Student: Which surface does this nanobody cover? The target is a glyoxalase-like domain-containing protein from Actinomycetes.

Target sequence: MATRLVQVNMKARNDSALGRFWAEALGWGMDSEGPGVTNLEPVGFTYPDPAAVCIDIIARPEAKTVKNRVHLDLATTSTAHQAELVARLRKLGATLADVGQGDVPWRVMADPEGNEFCLLAPR

Starting nanobody: EVQLVESGGGLVQAGGSLRLFCAASGFTFNFLIQAWLRQAPGKRREWVALIYKDGVLSYADSVKDRFTISRDNAKNTVSLQMNSLKPEDTAIYFCARFPTRRDALWGQGTQVTVSS

Here is the predicted structure of the unmutated complex.
């Protein structure tokens, strides 16, 4: 019997705003269990789901001052999906990063709280 | 410290073949992606071929079915077999190693020139 990853917790100064961002990025539902907590779950999710992971975003006053040591990679279904999602997430406050990678099939981005992540093209 | 050195470039007639090699010196073990990219005069450096740590291969549409990326872990090398070369394949070819998608180590490049 193997250990399972069931939930990832993220800190944010504005948990609901970051929640809206990640709900859009993942195509997930958004809810709240109480003040300062925003819950993100895939459609049809029941905690703890045997096959899926959820995200909680928890309000904290601390700003991000260094690069995250954990980095999320999001798969997309096509290059068109990737391009459309990049455009949508930039309207929600994401930024593209050029860290010397060249013109590669993935996009390095930061969310509105400065958390780094990648949008992948299909392999 | 890891250094990447490309070799095998040169002048070739259209329709010909070349094989590029990328040797890594120093201890290397944590590369997510090993890659070949190219930069034609006046253009941005663009990816050509990738090999992921798990062995999955990916090719840019412009080179699919003509180029083959491979690696030899015992020799710590990555190679690019280029067949059916076209003048538009003329570029400086760079090998790269990506420990993460946000970090890249680059070779200095090798010139490939395809004459018509």
């Amino acid at each position: 019997m193997a250990t399972r990853l069931v939930q990832v917790n993220m800190k944010a100064r504005n948990d609901s705003a970051l929640g809206r961002f990640w709900a859009e990025a993942l195509g997930w539902g958004m809810d709240s269990e109480g003040p300062g907590v925003t819950n993100l779950e895939p459609v049809g999710f029941t905690y703890p789901d045997p096959a899926a992971v959820c995200i909680d975003i928890i309000a904290r006053p601390e700003a991000k001052t260094v690069k995250n040591r954990v980095h999320l990679d999001l798969a997309t279904t096509s290059t068109a999906h990737q391009a459309e999602l990049v455009a949508r997430l930039r309207k929600l406050g994401a930024t593209l990063a050029d860290v010397g990678q060249g013109d590669v099939p993935w996009r390095v981005m930061a969310d509105p709280e400065g958390n780094e992540f990648c949008l992948l093209a299909p392999r | 410290e890891v250094q990447l050195v490309e070799s095998g470039g040169g002048l070739v007639q259209a329709g010909g073949s070349l094989r590029l090699f990328c040797a890594a010196s120093g201890f290397t073990f944590n590369f997510l992606i090993q890659a070949w990219l190219r930069q034609a005069p006046g253009k941005r450096r663009e990816w050509v071929a990738l090999i992921y740590k798990d062995g999955v291969l990916s090719y840019a549409d412009s080179v699919k079915d003509r180029f083959t990326i491979s690696r030899d872990n015992a020799k710590n090398t990555v190679s690019l077999q280029m067949n059916s070369l076209k003048p538009e394949d003329t570029a400086i070819y760079f090998c790269a190693r990506f420990p993460t998608r946000r970090d890249a180590l680059w070779g200095q490049g090798t010139q490939v020139t395809v004459s018509s």

Tutor: It covers a patch made mostly of loops, including the target's stretch from Gly100 to Trp106 and its C-terminal Arg123. The binder's framework makes backbone hydrogen bonds with target Asp103, CDR2 meets Pro105 and Arg123, and CDR3 lies around target Trp106. Numbering is sequential along each chain, not an antibody scheme. Every structure and binding effect here is computed, a judgment from a prediction of the interface rather than a measurement.

Student: Call the current leader the template, and compare each candidate with it. What does R102A in CDR3 do?

Tutor: It is favored by the calculation and becomes the template. Arg102 has a hydrogen bond to target His71, a salt bridge to Glu116 and contact with Val108; alanine keeps only the Val108 contact. Perhaps confining a long, charged side chain here costs more than its polar bonds repay.

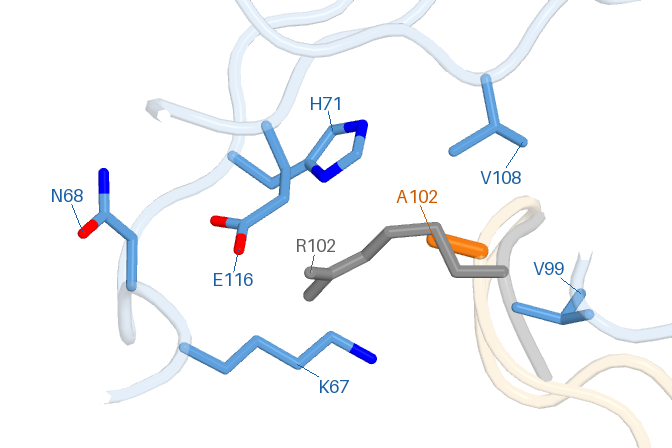
R102A near target His71, Val108 and Glu116, with the old side chain gray, the new one orange and target residues blue. In every panel, a dashed line is a polar contact in that particular model; the discussion ignores those that don't recur across predictions.

Student: And R101Y, next door?

Tutor: The calculation favors it, so it is carried forward. Tyrosine trades the salt bridge with target Asp73 for plain contact, keeps the backbone hydrogen bond to Trp106, and rests against Trp106, Cys118 and Leu120. A ring probably suits this largely nonpolar patch. Elsewhere, binder Arg44 gains a salt bridge to target Asp103 and binder Phe98 gains contact with Val104, while binder Asp103 loses its pairing with Lys67.

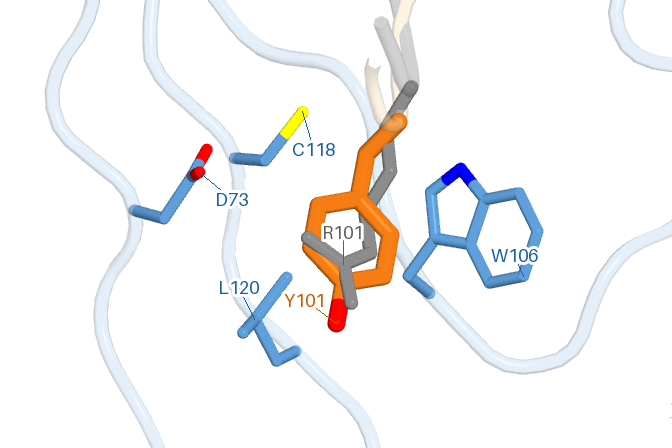
R101Y with target Asp73, Trp106, Cys118 and Leu120.

Student: What about D54E/F98W/A102L, across CDR2 and CDR3?

Tutor: That candidate is disfavored. Glu54 still pairs with target Arg123, but Trp98 loses Gln101, and Leu102 moves from Val108 to His71 and Val99. Binder Arg44 lets go of target Asp103, and the like-charged binder Glu46 comes close to it. Extra bulk may shift the fit, though no single replacement can be blamed.

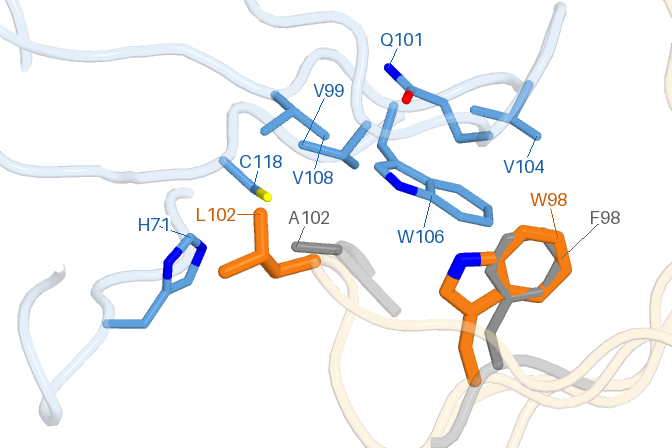
A102L and F98W among target His71, Val99, Gln101, Val104, Trp106 and Val108.

Student: How does L50K/D54Y/Y101R fare?

Tutor: It is strongly disfavored, and no reliable bound arrangement emerges. It puts a charge where Leu50 meets target Pro105, removes the acid paired with Arg123, and gives up the ring at 101. Any of these could contribute.

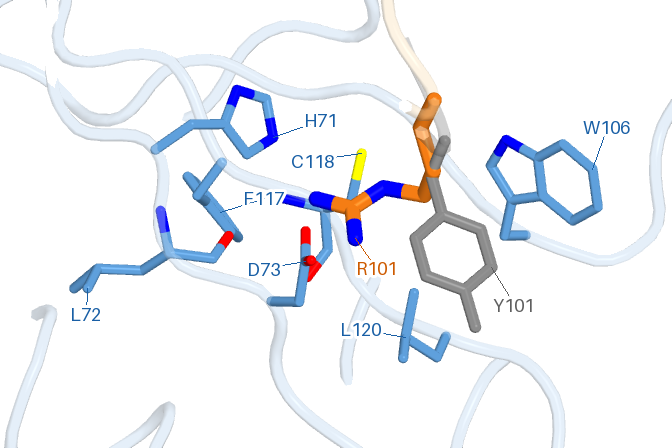
Y101R laid onto the template's pose, near target Asp73, Trp106, Cys118 and Leu120.

Student: What happens with A104G in CDR3?

Tutor: The calculation disfavors it, although neither residue touches the target consistently. Binder Arg45 gains a hydrogen bond to the Gly100 backbone, while Arg44 loses target Asp103 and Val56 loses Arg123. Glycine may loosen the loop, but local contacts don't explain the result.

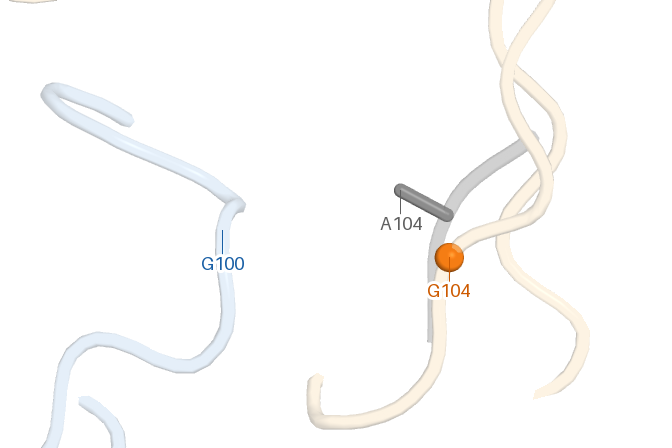
A104G with target Gly100.

Student: And L50I/Y52E/D54Y, all in CDR2?

Tutor: They are heavily disfavored together, and the binder's placement becomes uncertain. In the template, Leu50 covers target Pro105, Tyr52 lies against Arg123, and Asp54 offsets that arginine's charge. Moving the acid to 52 and the ring to 54 apparently cannot reproduce this, at least alongside Ile50.

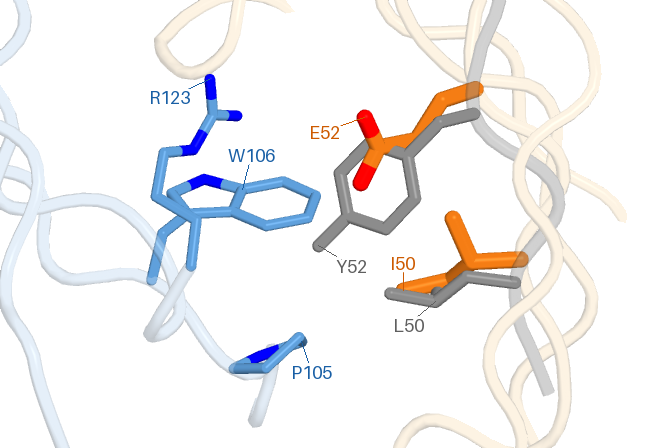
L50I and Y52E with target Pro105, Trp106 and Arg123.

Student: What does Y52W do alone?

Tutor: It is disfavored by the calculation. Tryptophan still lies against target Arg123, but binder Arg44 loses its salt bridge to target Asp103. The larger ring may nudge the whole binder without adding a useful contact.

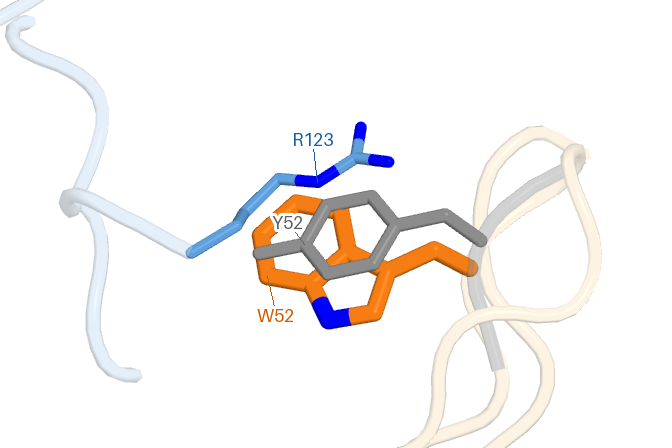
Y52W beside target Arg123.

Student: How about Y101I in CDR3?

Tutor: The calculation strongly disfavors it. Isoleucine keeps the backbone hydrogen bond and still touches target Trp106, Cys118 and Leu120, but no longer reaches Asp73. Binder Arg44 also loses target Asp103, and Phe98 loses Val104. Being hydrophobic seems insufficient; a short, branched side chain probably cannot stand in for a flat ring.

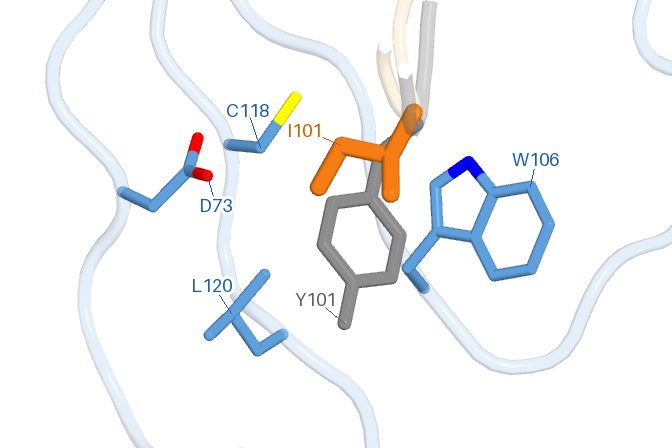
Y101I with target Asp73, Trp106, Cys118 and Leu120.

Student: And the combination Y52W/V56A/Y101V?

Tutor: It is disfavored by a wide margin, with no dependable complex to inspect. Tryptophan at 52 is already unfavorable alone, alanine shortens a side chain touching target Arg123, and valine at 101 resembles isoleucine. Their shares cannot be separated.

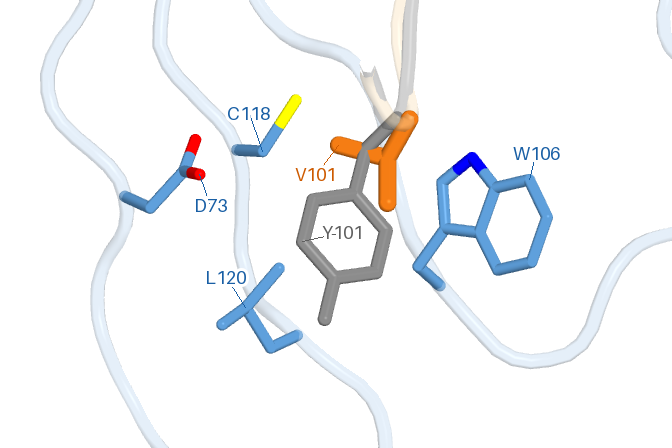
Y101V with target Asp73, Trp106, Cys118 and Leu120.

Student: What does an acid do there, with Y101E?

Tutor: It is disfavored. Glutamate keeps the backbone hydrogen bond and contact with target Trp106 and Leu120, but loses Cys118 and brings a negative charge near Asp73. Binder Phe98 again loses Val104. Repulsion is plausible, yet isoleucine fares worse without any charge, so shape probably matters too.

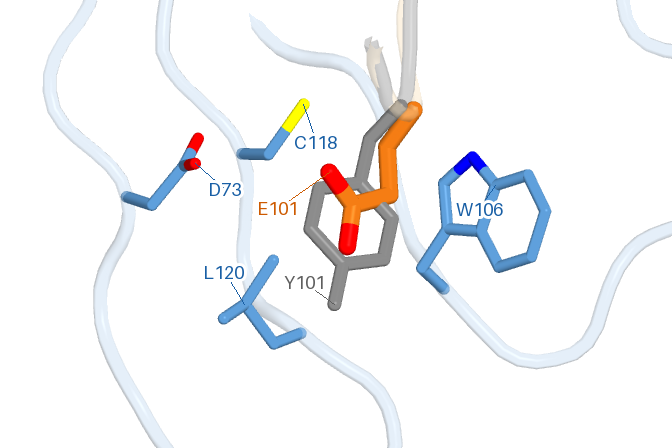
Y101E with target Asp73, Trp106, Cys118 and Leu120.

Student: What about F29D/Q34M/F98Y, in CDR1 and CDR3?

Tutor: This candidate is favored by the calculation and becomes the template. Tyr98 keeps phenylalanine's contacts with target Gln101, Val104 and Trp106, and adds a hydrogen bond to the Gln101 backbone, presumably through its hydroxyl. Binder Tyr101 loses Cys118, and Ala102 eases away from Val108. The new bond is an attractive explanation, but Asp29 and Met34, which make no lasting target contact, could help indirectly.

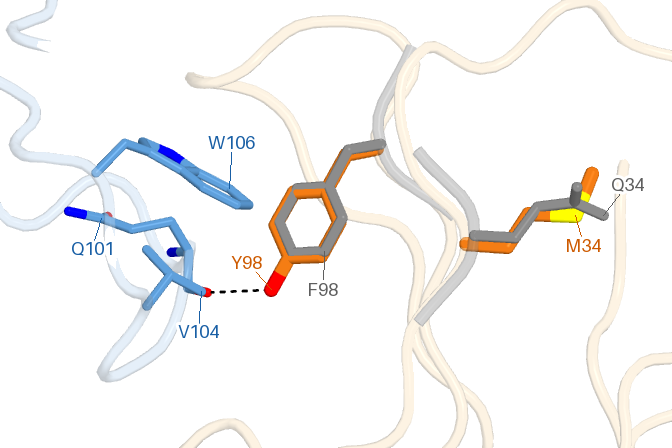
F98Y and Q34M, with target Gln101, Val104 and Trp106.

Student: What does Y101F change?

Tutor: The calculation is essentially indifferent, so tyrosine stays. Phenylalanine keeps the backbone hydrogen bond and the contacts with target Asp73, Trp106 and Leu120, and also touches Cys118. That suggests the ring does the work and the hydroxyl is dispensable.

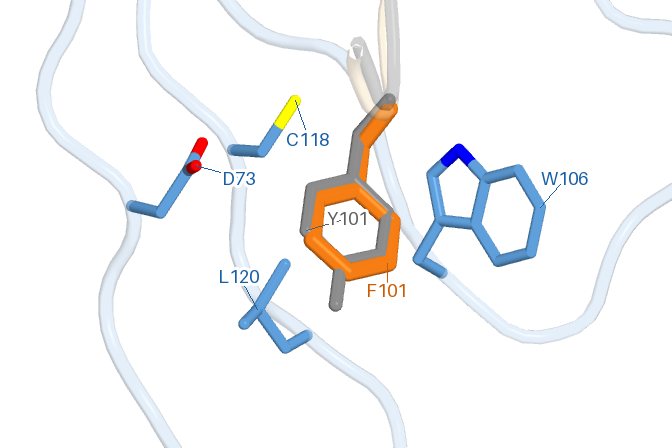
Y101F with target Asp73, Trp106, Cys118 and Leu120.

Student: And Y52R in CDR2?

Tutor: It is disfavored. Arginine still lies along target Arg123, but now two positive charges sit together, which probably suits the site less than a neutral ring. Binder Tyr101 regains Cys118, without rescuing the candidate.

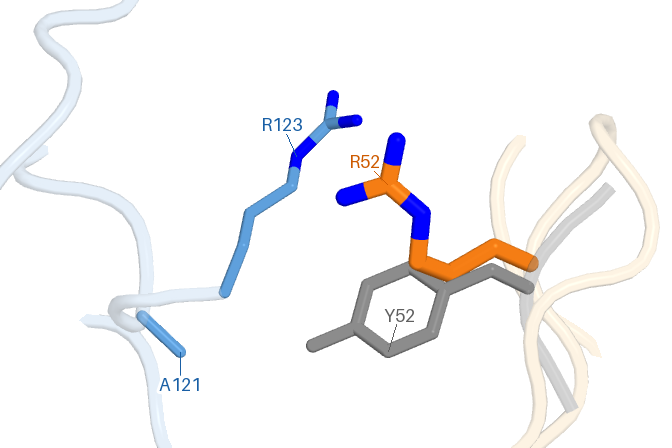
Y52R near target Ala121 and Arg123.

Student: How does A102G in CDR3 come out?

Tutor: The calculation disfavors it. Alanine only grazes target His71, Val99 and Val108; glycine grazes just the valines, and binder Tyr101 picks up Cys118. Such faint changes explain little. Alanine may be small enough to fit while restraining the loop better than glycine.

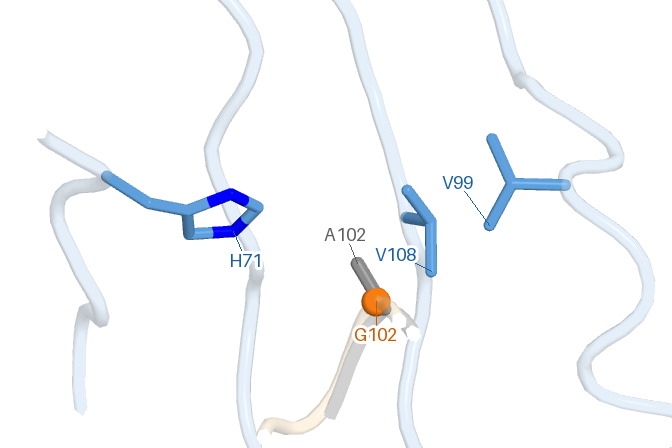
A102G near target His71, Val99 and Val108.

Student: What about Y98L?

Tutor: It is strongly disfavored, and the prediction no longer settles on a trustworthy binding mode. Leucine has neither the flat face that Tyr98 presents to target Gln101, Val104 and Trp106 nor its hydroxyl. Since earlier templates manage with phenylalanine, the missing ring is the likelier cause.

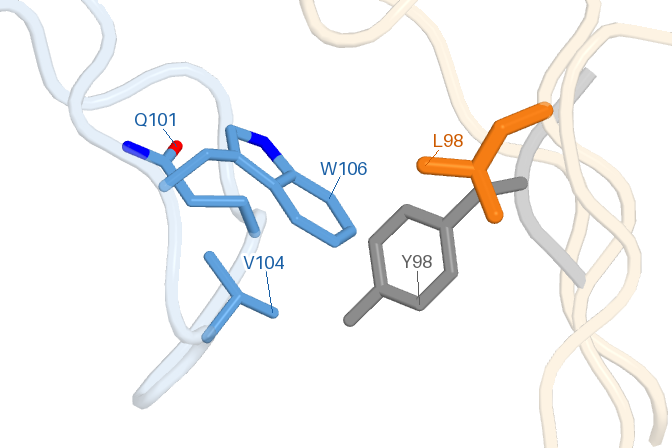
Y98L with target Gln101, Val104 and Trp106.

Student: And Y52R/Y101S/D103G?

Tutor: The calculation heavily disfavors this candidate and cannot place it with confidence. It repeats the unfavorable arginine at 52, swaps the ring at 101 for a small polar group, and removes binder Asp103, which only brushes target Lys67. Losing the ring is a reasonable suspect, but that replacement is not isolated.

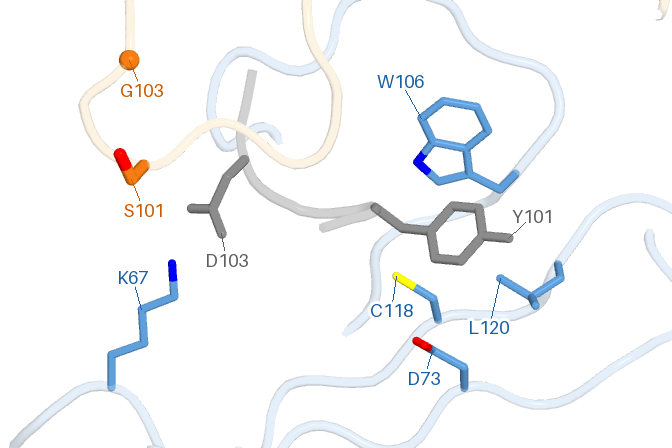
Y101S and D103G laid onto the template's pose, near target Lys67, Asp73, Trp106 and Leu120.

Student: What does Y98H give?

Tutor: It is sharply disfavored, leaving the bound geometry unresolved. Histidine is aromatic, but smaller and more polar than tyrosine. It probably covers target Val104 and Trp106 poorly and may not reach the Gln101 backbone, so not just any ring will do.

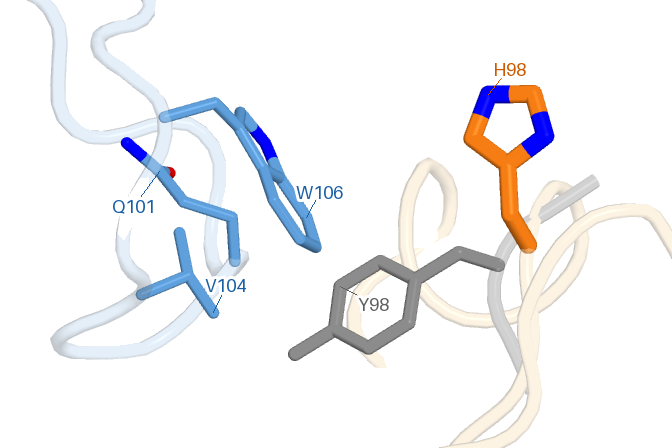
Y98H laid onto the template's pose, near target Gln101, Val104 and Trp106.

Student: And Y52F?

Tutor: It is neither favored nor disfavored, and the template stands. Phenylalanine lies against target Arg123 as tyrosine does, and binder Tyr101 regains Cys118. A six-membered ring appears sufficient here, with or without the hydroxyl.

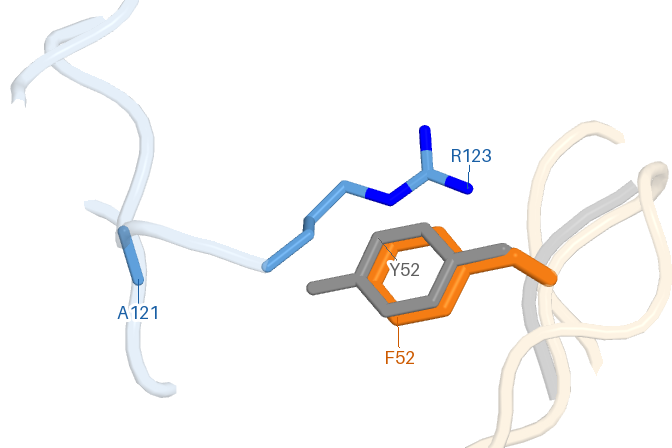
Y52F near target Ala121 and Arg123.

Student: Which design leads overall?

Tutor: The one carrying F29D/Q34M/F98Y/R101Y/A102 in place of the starting residues, that last change being R102A. The calculation strongly favors it over the start, although its predicted interface is only moderately confident.

Final nanobody: EVQLVESGGGLVQAGGSLRLFCAASGFTDNFLIMAWLRQAPGKRREWVALIYKDGVLSYADSVKDRFTISRDNAKNTVSLQMNSLKPEDTAIYFCARYPTYADALWGQGTQVTVSS

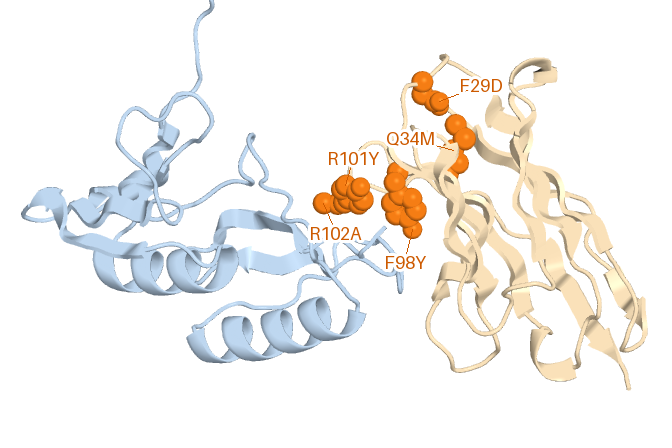
The final complex, with the target pale blue, the binder pale orange and side chains that differ from the start as orange spheres.

Student: So what does this target want from a binder?

Tutor: The predictions favor six-membered aromatic rings at three binder positions. At 98, tyrosine meets target Gln101, Val104 and Trp106, though its advantage over phenylalanine is not isolated. At 101, tyrosine or phenylalanine rests against Asp73, Trp106 and Leu120. At 52, either ring lies along Arg123. At 102, they favor alanine over both arginine and glycine.

The leading design also keeps Asp54 and Val56 at target Arg123, Leu50 and Trp47 at Pro105, and Ile33 at target Trp106. Its framework holds the target loop through backbone hydrogen bonds from Arg45 and Trp47 to Asp103, and a bond from binder Trp106 to the Gly100 backbone. None of these is varied alone, so their best chemistry remains open.

The predictions argue against leucine or histidine at 98, isoleucine, glutamate or arginine at 101, tryptophan or arginine at 52, and glycine at 104. Around target Trp106, they favor a well-fitting side chain even at the price of a salt bridge.